The target is IscA, an Fe-S cluster assembly iron-binding protein from Propionibacteriales.

Target sequence: MFSQFSQGAILLALTSNAALVIQSLTNSPDLPGSAGLRITALPEDQQSLSLAVAPEPAAGDTVVEEQGARVFLEPSASSMLDQMVLDAEVDAQGSVQFFLGTQSGGPSPSDDGAPA

Starting nanobody, numbered sequentially like the target: QVQLVESGGGLVQPGGSLRLSCAASGFTFSGYSDTWVRQAPGKGPEWIAVINDGGITLRTDSTKGRFTISRDNAKNTLYLQMTSLKPEDTALYYCAKIDPYDPENYYRGPGTQVTVSS

Folding the sequences together gives this model.
């Protein structure tokens, strides 16, 4: 019997900048309105993830939908990205840059050197 | 003054391998992410990969796993290991360091040319 025992789990979060960039990449005339950014994990390397624009989620993907952006997470990637944040920026040359961080570094000693 | 200098490019036959290096100097550690980008003639820049402080990497699917980003923090040097090179990989490859909280704080090198041709 399962009730609601996973409500506290936090899937990948998107910054406002990431959401804007993802919308920009997926709002192409060549893509359907269901398009999103798909993230997959490499089976042999549990620290490596791959990103692609996809027209729709694949079977079994977890869909994260925030601020008008869609991210599709392969099950393995979803597990790796739990409690993480995807950020993005567009540089002066128009190149998209993606960043990955953690939502929480740990509660106790308060992460002395507040990240800066 | 931050300076990034790429090296390791050159002419290589299809199927070959190259390892690009990006040496940084004047760099101030403040949570920067390190990236590789390429630009082929007549095309816009294409992001390849990023590595964060924790060593987790994100990479574009377009290279089909043939390119691996890595970093030696003690030497402040970023690497791109390229294998199974194809003619369509011909491009100027450059590294960049970007502060995600201040995107105007963007540093890139002049790039190193990779040419894949018989």

All structures and binding effects here come from computed models of the complex, not from measurements.

## Round 1: Position 52

Changing N to L at position 52, in the nanobody's CDR2 loop, is predicted to diminish binding sharply. N52 only grazes target L100, yet with leucine there the complex cannot be modelled reliably. So light a contact does not explain the loss, though the loop may need a polar residue here. The starting design stays.

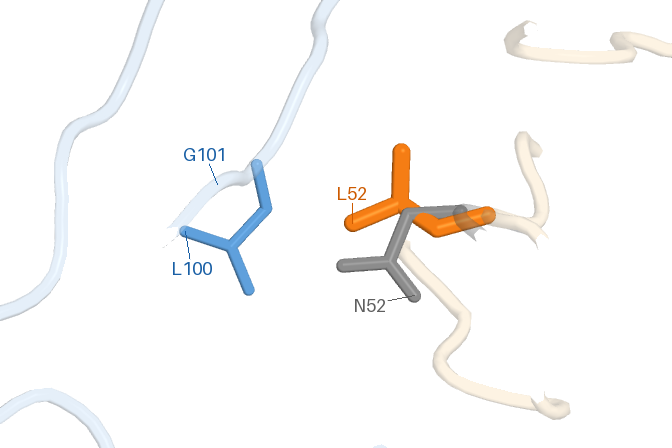
N to L at position 52, overlaid on the earlier design's pose, with the old side chain gray, the new one orange and target L100 and G101 blue. Here and below, any dashes link polar atoms that lie close in one sampled model; the text goes by what most predictions agree on, which may be fewer bonds.

## Round 2: Positions 55 and 59

Together, G to L at position 55 and R to K at position 59 are predicted to diminish binding, so neither CDR2 mutation is kept. Position 55 still just brushes target Q47. Lysine, like arginine, rests against target L42 and makes backbone hydrogen bonds with L49 and L51. These preserved contacts leave the decline unexplained.

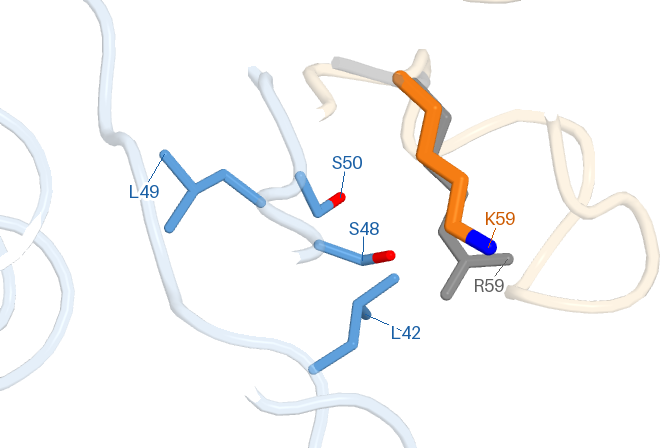
R to K at position 59, beside target L42, S48, L49 and S50.

## Round 3: Position 33

In CDR1, S to D at position 33 is predicted to boost binding. Aspartate keeps serine's contact with target F99 and adds a hydrogen bond to the backbone of L100, plausibly because its carboxylate reaches an amide that serine cannot. Elsewhere, binder Y101 gains hydrogen bonds to target T102, while binder Y106 loses its bond to target D91. This becomes the best design so far.

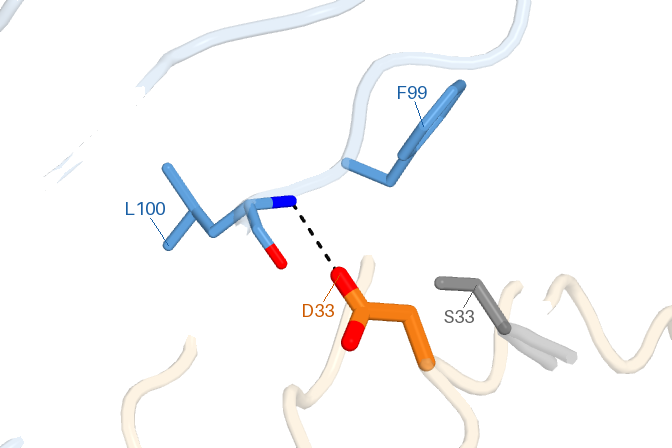
S to D at position 33, with target F99 and L100.

## Round 4: Positions 52 and 59

Pairing N to L at position 52 with R to W at position 59 is predicted to diminish binding greatly, and both are dropped. No trustworthy pose emerges to show whether tryptophan preserves arginine's contact with target L42. Leucine at 52 had a similar effect alone, so tryptophan's share is unknown.

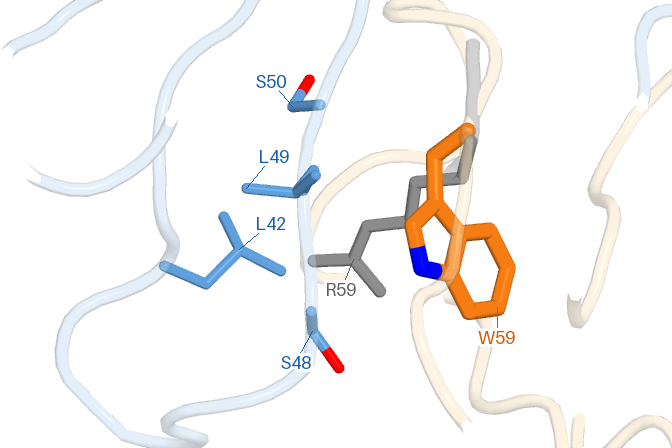
R to W at position 59, overlaid on the earlier design's pose near target L42 and S48 to S50.

## Round 5: Position 101

The CDR3 mutation Y to F at position 101 is predicted to diminish binding. Tyrosine lies against target G101, G106 and P107 and hydrogen bonds to the backbone and side chain of T102. Phenylalanine merely skims target P109. The residues differ only by a hydroxyl, which probably anchors the ring in place. Y101 stays.

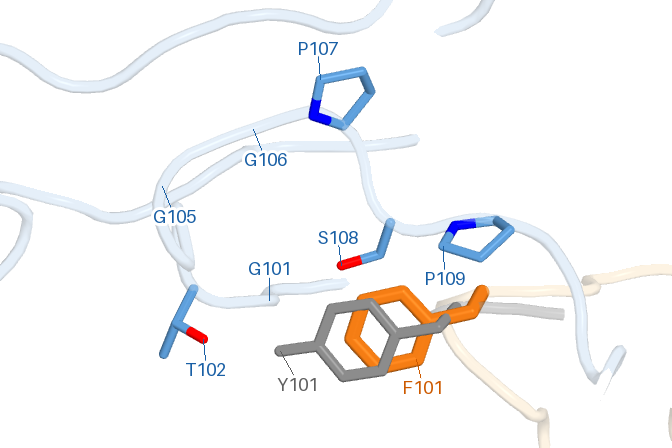
Y to F at position 101, with target G101, T102 and G105 to P109.

## Round 6: Position 59

On its own, R to H at position 59 is predicted to diminish binding and is set aside. Histidine retains the contact with target L42 and the backbone bonds to L49 and L51. Farther away, binder V50 and P100 come off target F99, and binder Y101 loses its bond to the target's T102 backbone. The cost may lie in a small shift of the whole interface.

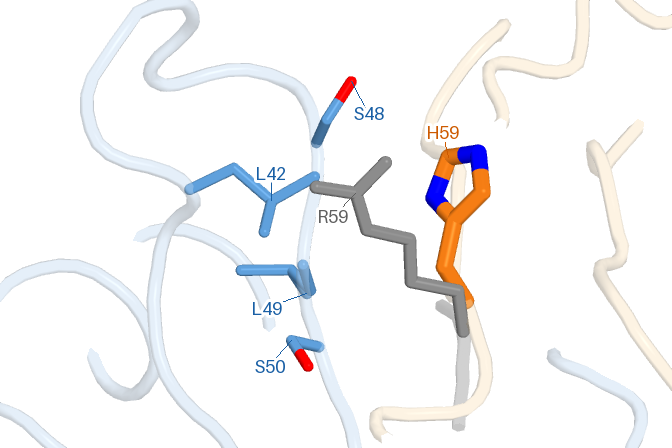
R to H at position 59, near target L42 and S48 to S50.

## Round 7: Position 59

Next comes R to F at position 59, which is also predicted to diminish binding. The ring touches target S48 as well as L42, and the backbone pairing survives. Nothing in these contacts accounts for the decline, a reminder that extra contact need not help. Arginine remains.

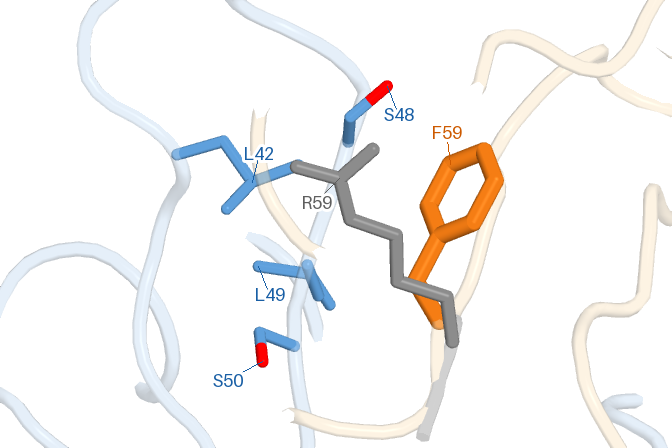
R to F at position 59, alongside target L42 and S48 to S50.

## Round 8: Positions 50 and 57

Combining V to T at position 50 with T to I at position 57, both in CDR2, is predicted to boost binding. T50 is about the size of valine and still meets target F99, but adds a hydrogen bond to the backbone of F98. I57 trades a hydrogen bond to target S48 for packing against Q46 and S48, keeping its backbone bonds to Q47 and L49.

Binder L58 also settles against target F98, F99 and L100. Either mutation could be responsible for the gain, and both join D33 in the best design so far.

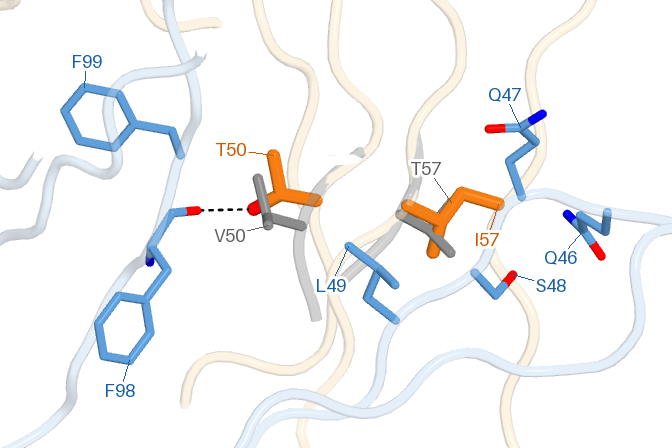
T to I at position 57 and V to T at position 50, with target Q46 to L49, F98 and F99.

## Round 9: Positions 33 and 59

This round makes D to T at position 33 and R to N at position 59, a pair predicted to diminish binding. T33 loses the bond to the target's L100 backbone and hardly reaches F99. N59 keeps the backbone pairing but gives up arginine's contacts with target L42, S48 and S50. Binder Y101 also lets go of target T102. Any of these losses could matter, and neither mutation is kept.

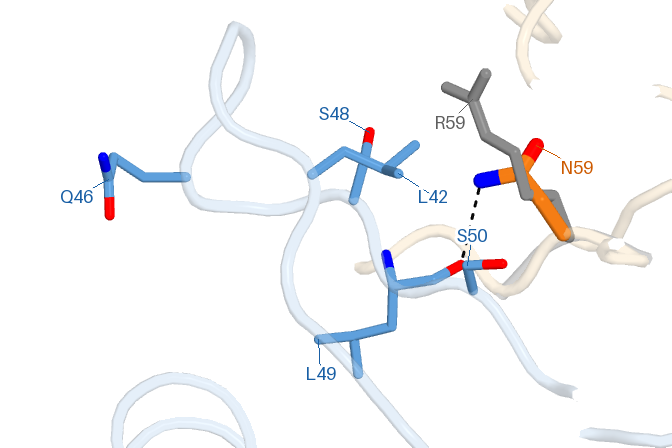
R to N at position 59, among target L42, Q46 and S48 to S50.

## Round 10: Position 106

In CDR3, Y to L at position 106 is predicted to leave binding about the same. At this stage tyrosine only brushes target Q97, and leucine makes similarly faint contact with E89 and Q97, so there is probably little to gain or lose. The best design so far keeps Y106.

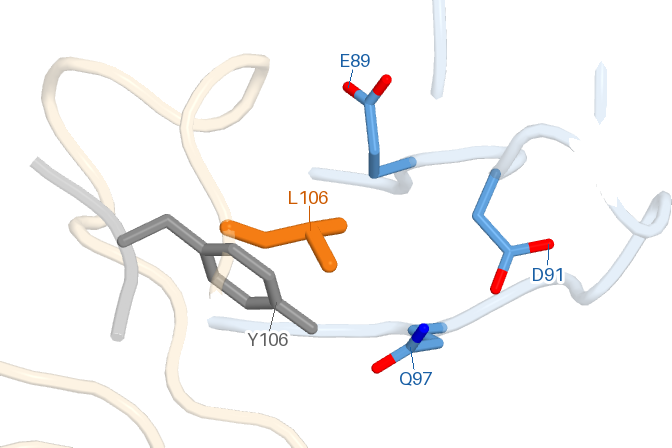
Y to L at position 106, near target E89, D91 and Q97.

## Round 11: Positions 56 and 101

Making I to S at position 56 alongside Y to D at position 101 is predicted to diminish binding severely. The variant has no dependable pose and is discarded. Serine would likely give up isoleucine's hydrophobic contact with target L49 and L100, and aspartate may be too short to replace tyrosine at target T102. The effects cannot be separated.

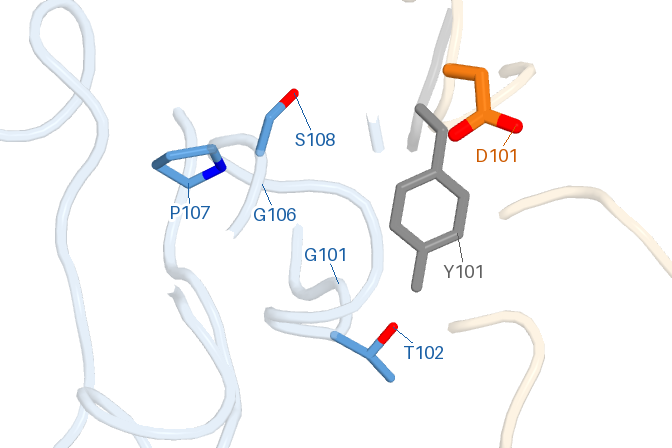
Y to D at position 101, with target G101, T102 and G106 to S108.

## Round 12: Positions 53 and 58

The CDR2 mutations D to N at position 53 and L to Y at position 58 are predicted to diminish binding steeply, and are not carried forward. D53 has no lasting target contact, whereas L58 nestles among target L49, L51, F98, F99 and L100. A larger, more polar tyrosine may not fit there. However, the variant's placement is uncertain, and D53 could matter to the loop's shape.

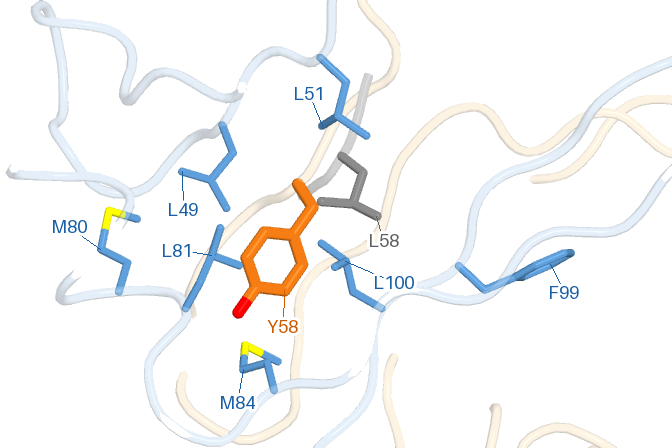
L to Y at position 58, amid target residues including L49, L51, F99 and L100.

## Round 13: Positions 57 and 100

Reverting I to T at position 57 while changing P to V at position 100, in CDR3, is predicted to diminish binding. T57 regains its hydrogen bond to target S48 but leaves Q46. V100 loses proline's contact with target F99, and neighbouring binder Y101 detaches from target T102. Proline's rigidity may help position CDR3, though this pair does not isolate it. I57 and P100 stay.

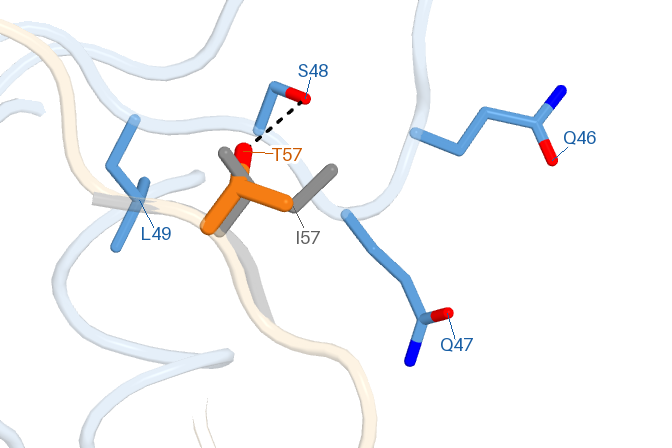
I to T at position 57, beside target Q46 to L49.

## Round 14: Position 59

A lone mutation, R to G at position 59, is predicted to diminish binding sharply. Glycine maintains the backbone bonds to target L49 and L51 but has no side chain to meet L42, S48 or S50. Binder D61 also loses its backbone bond to target L51 and its contact with A52, suggesting that flexible glycine lets the paired strands fray. It is dropped.

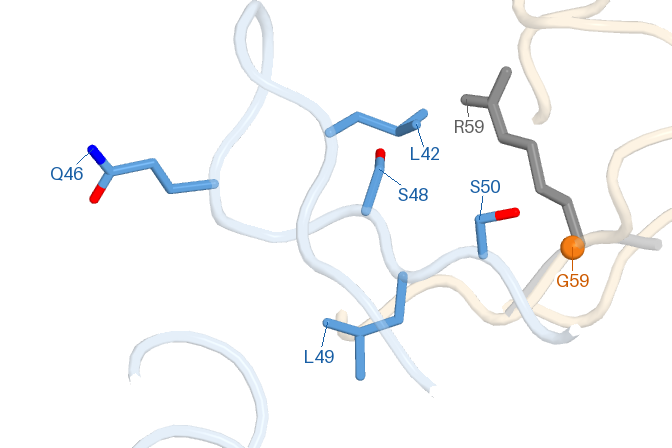
R to G at position 59, with target L42, Q46 and S48 to S50.

## Round 15: Positions 52 and 59

Together, N to D at position 52 and R to Y at position 59 are predicted to boost binding, and both enter the best design so far. D52 sits against target L100, as N52 does by this stage. Y59 keeps the backbone pairing and the contact with target L42, leaves S50, and lies against S48 instead of hydrogen bonding to it.

The contacts offer no clear cause. Phenylalanine at 59 touched the same residues and fared worse than arginine, so the gain could come from tyrosine's hydroxyl, from D52 or from the combination.

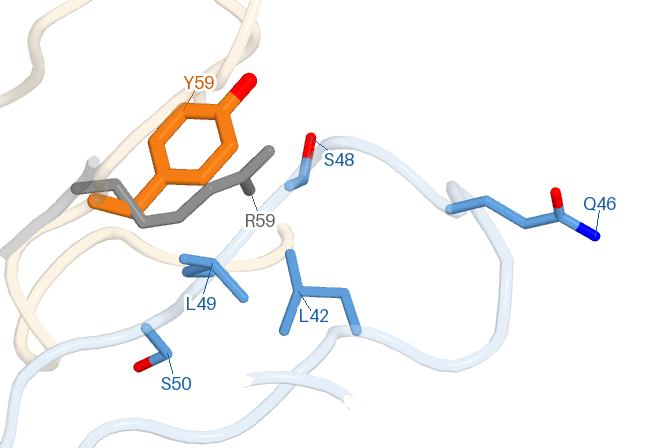
R to Y at position 59, near target L42, Q46 and S48 to S50.

## Round 16: Positions 58 and 100

Combining L to V at position 58 with P to Y at position 100 is predicted to diminish binding greatly. Neither is kept, and without a reliable pose any explanation is tentative. Valine may be too short to fill leucine's place among target L49, L51, F98 and L100, while tyrosine may disturb the loop where proline meets target F99.

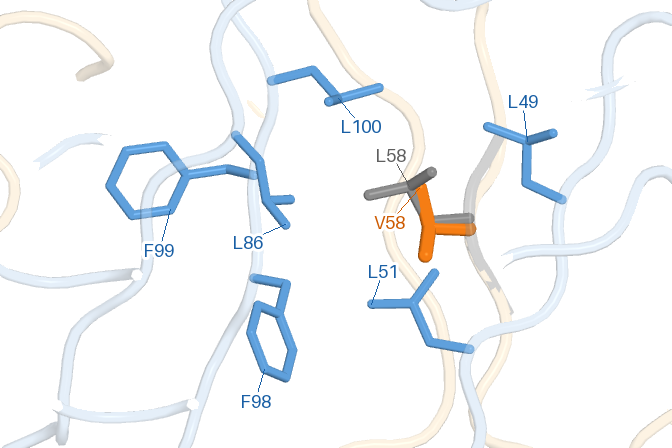
L to V at position 58, amid target L49, L51, L86 and F98 to L100.

## Round 17: Positions 33 and 104

Here D to E at position 33 comes with E to Y at position 104, and the pair is predicted to diminish binding severely. E33 still touches target F99 and bonds to the L100 backbone, while Y104 in CDR3 loses a faint contact with target E89. Binder T35 loses its bond to target Q97, and binder T50 and I98 part from F99. The longer glutamate might push these surfaces apart, but Y104 may contribute too. Both are discarded.

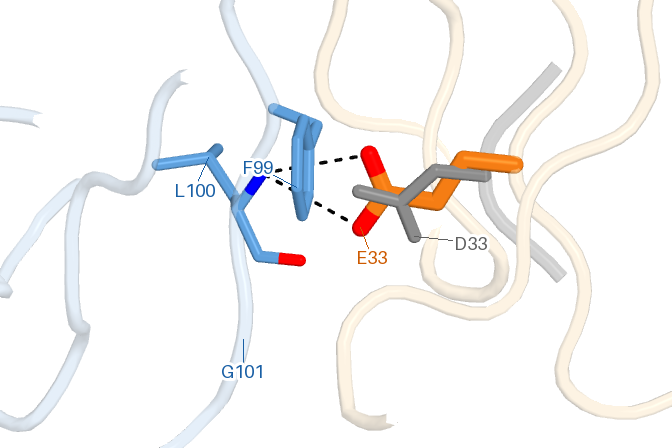
D to E at position 33, with target F99, L100 and G101.

## Round 18: Position 33

By itself, D to Q at position 33 is predicted to diminish binding. Glutamine preserves the bond to the target's L100 backbone but leaves F99, and binder Y101 loses contact with target G101 and its bond to the T102 backbone. Aspartate stays. Its short length and its charge seem to suit this site better than serine, threonine, glutamate or glutamine do.

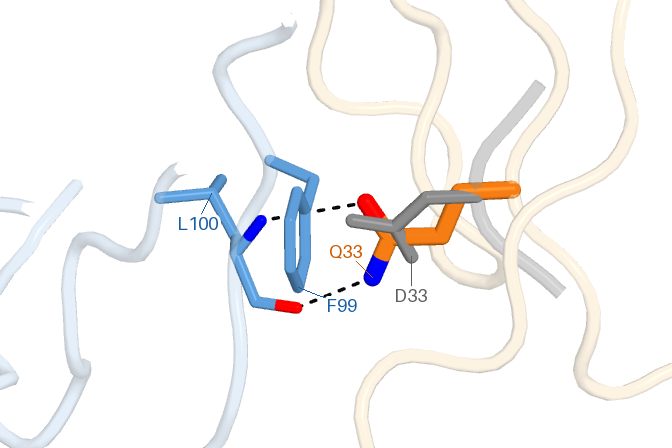
D to Q at position 33, beside target F99 and L100.

## What the predictions favor

The best design overall comes from round 15, with far better predicted binding than the start. It carries S to D at position 33, V to T at 50, N to D at 52, T to I at 57 and R to Y at 59.

Final nanobody: QVQLVESGGGLVQPGGSLRLSCAASGFTFSGYDDTWVRQAPGKGPEWIATIDDGGIILYTDSTKGRFTISRDNAKNTLYLQMTSLKPEDTALYYCAKIDPYDPENYYRGPGTQVTVSS

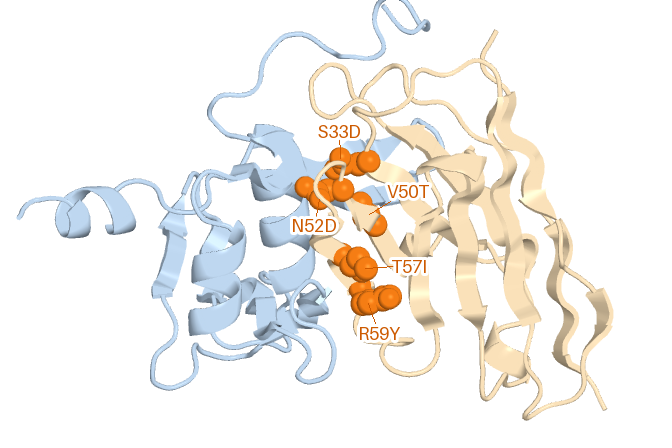
The whole final complex, with the target pale blue, the binder pale orange and side chains that differ from the start as orange spheres.

The predictions favor a binder that engages two stretches of IscA. Along the first, binder positions 57, 59 and 61 pair backbone to backbone with target Q47, L49 and L51. The preferred side chains here are isoleucine at 57, introduced with T50, and tyrosine at 59, introduced with D52. Hydrophobic binder L58 and framework W47 bridge to the second stretch, each touching target L51 and F98.

That stretch, target Q97 to T102, appears to want packing combined with well-placed polar groups. Binder I98, P100 and P103 gather around target F99. Threonines at binder positions 35 and 50 bond to target Q97 and the F98 backbone, a short aspartate at 33 bonds to the L100 backbone, and a tyrosine at 101 holds T102.

The models argue against leucine at 52, glutamine at 33, removing the hydroxyl at 101, and histidine, phenylalanine or especially glycine at 59. Replacing binder I56, L58 or P100, or lengthening D33 to glutamate, also looks risky, although that evidence comes only from paired mutations.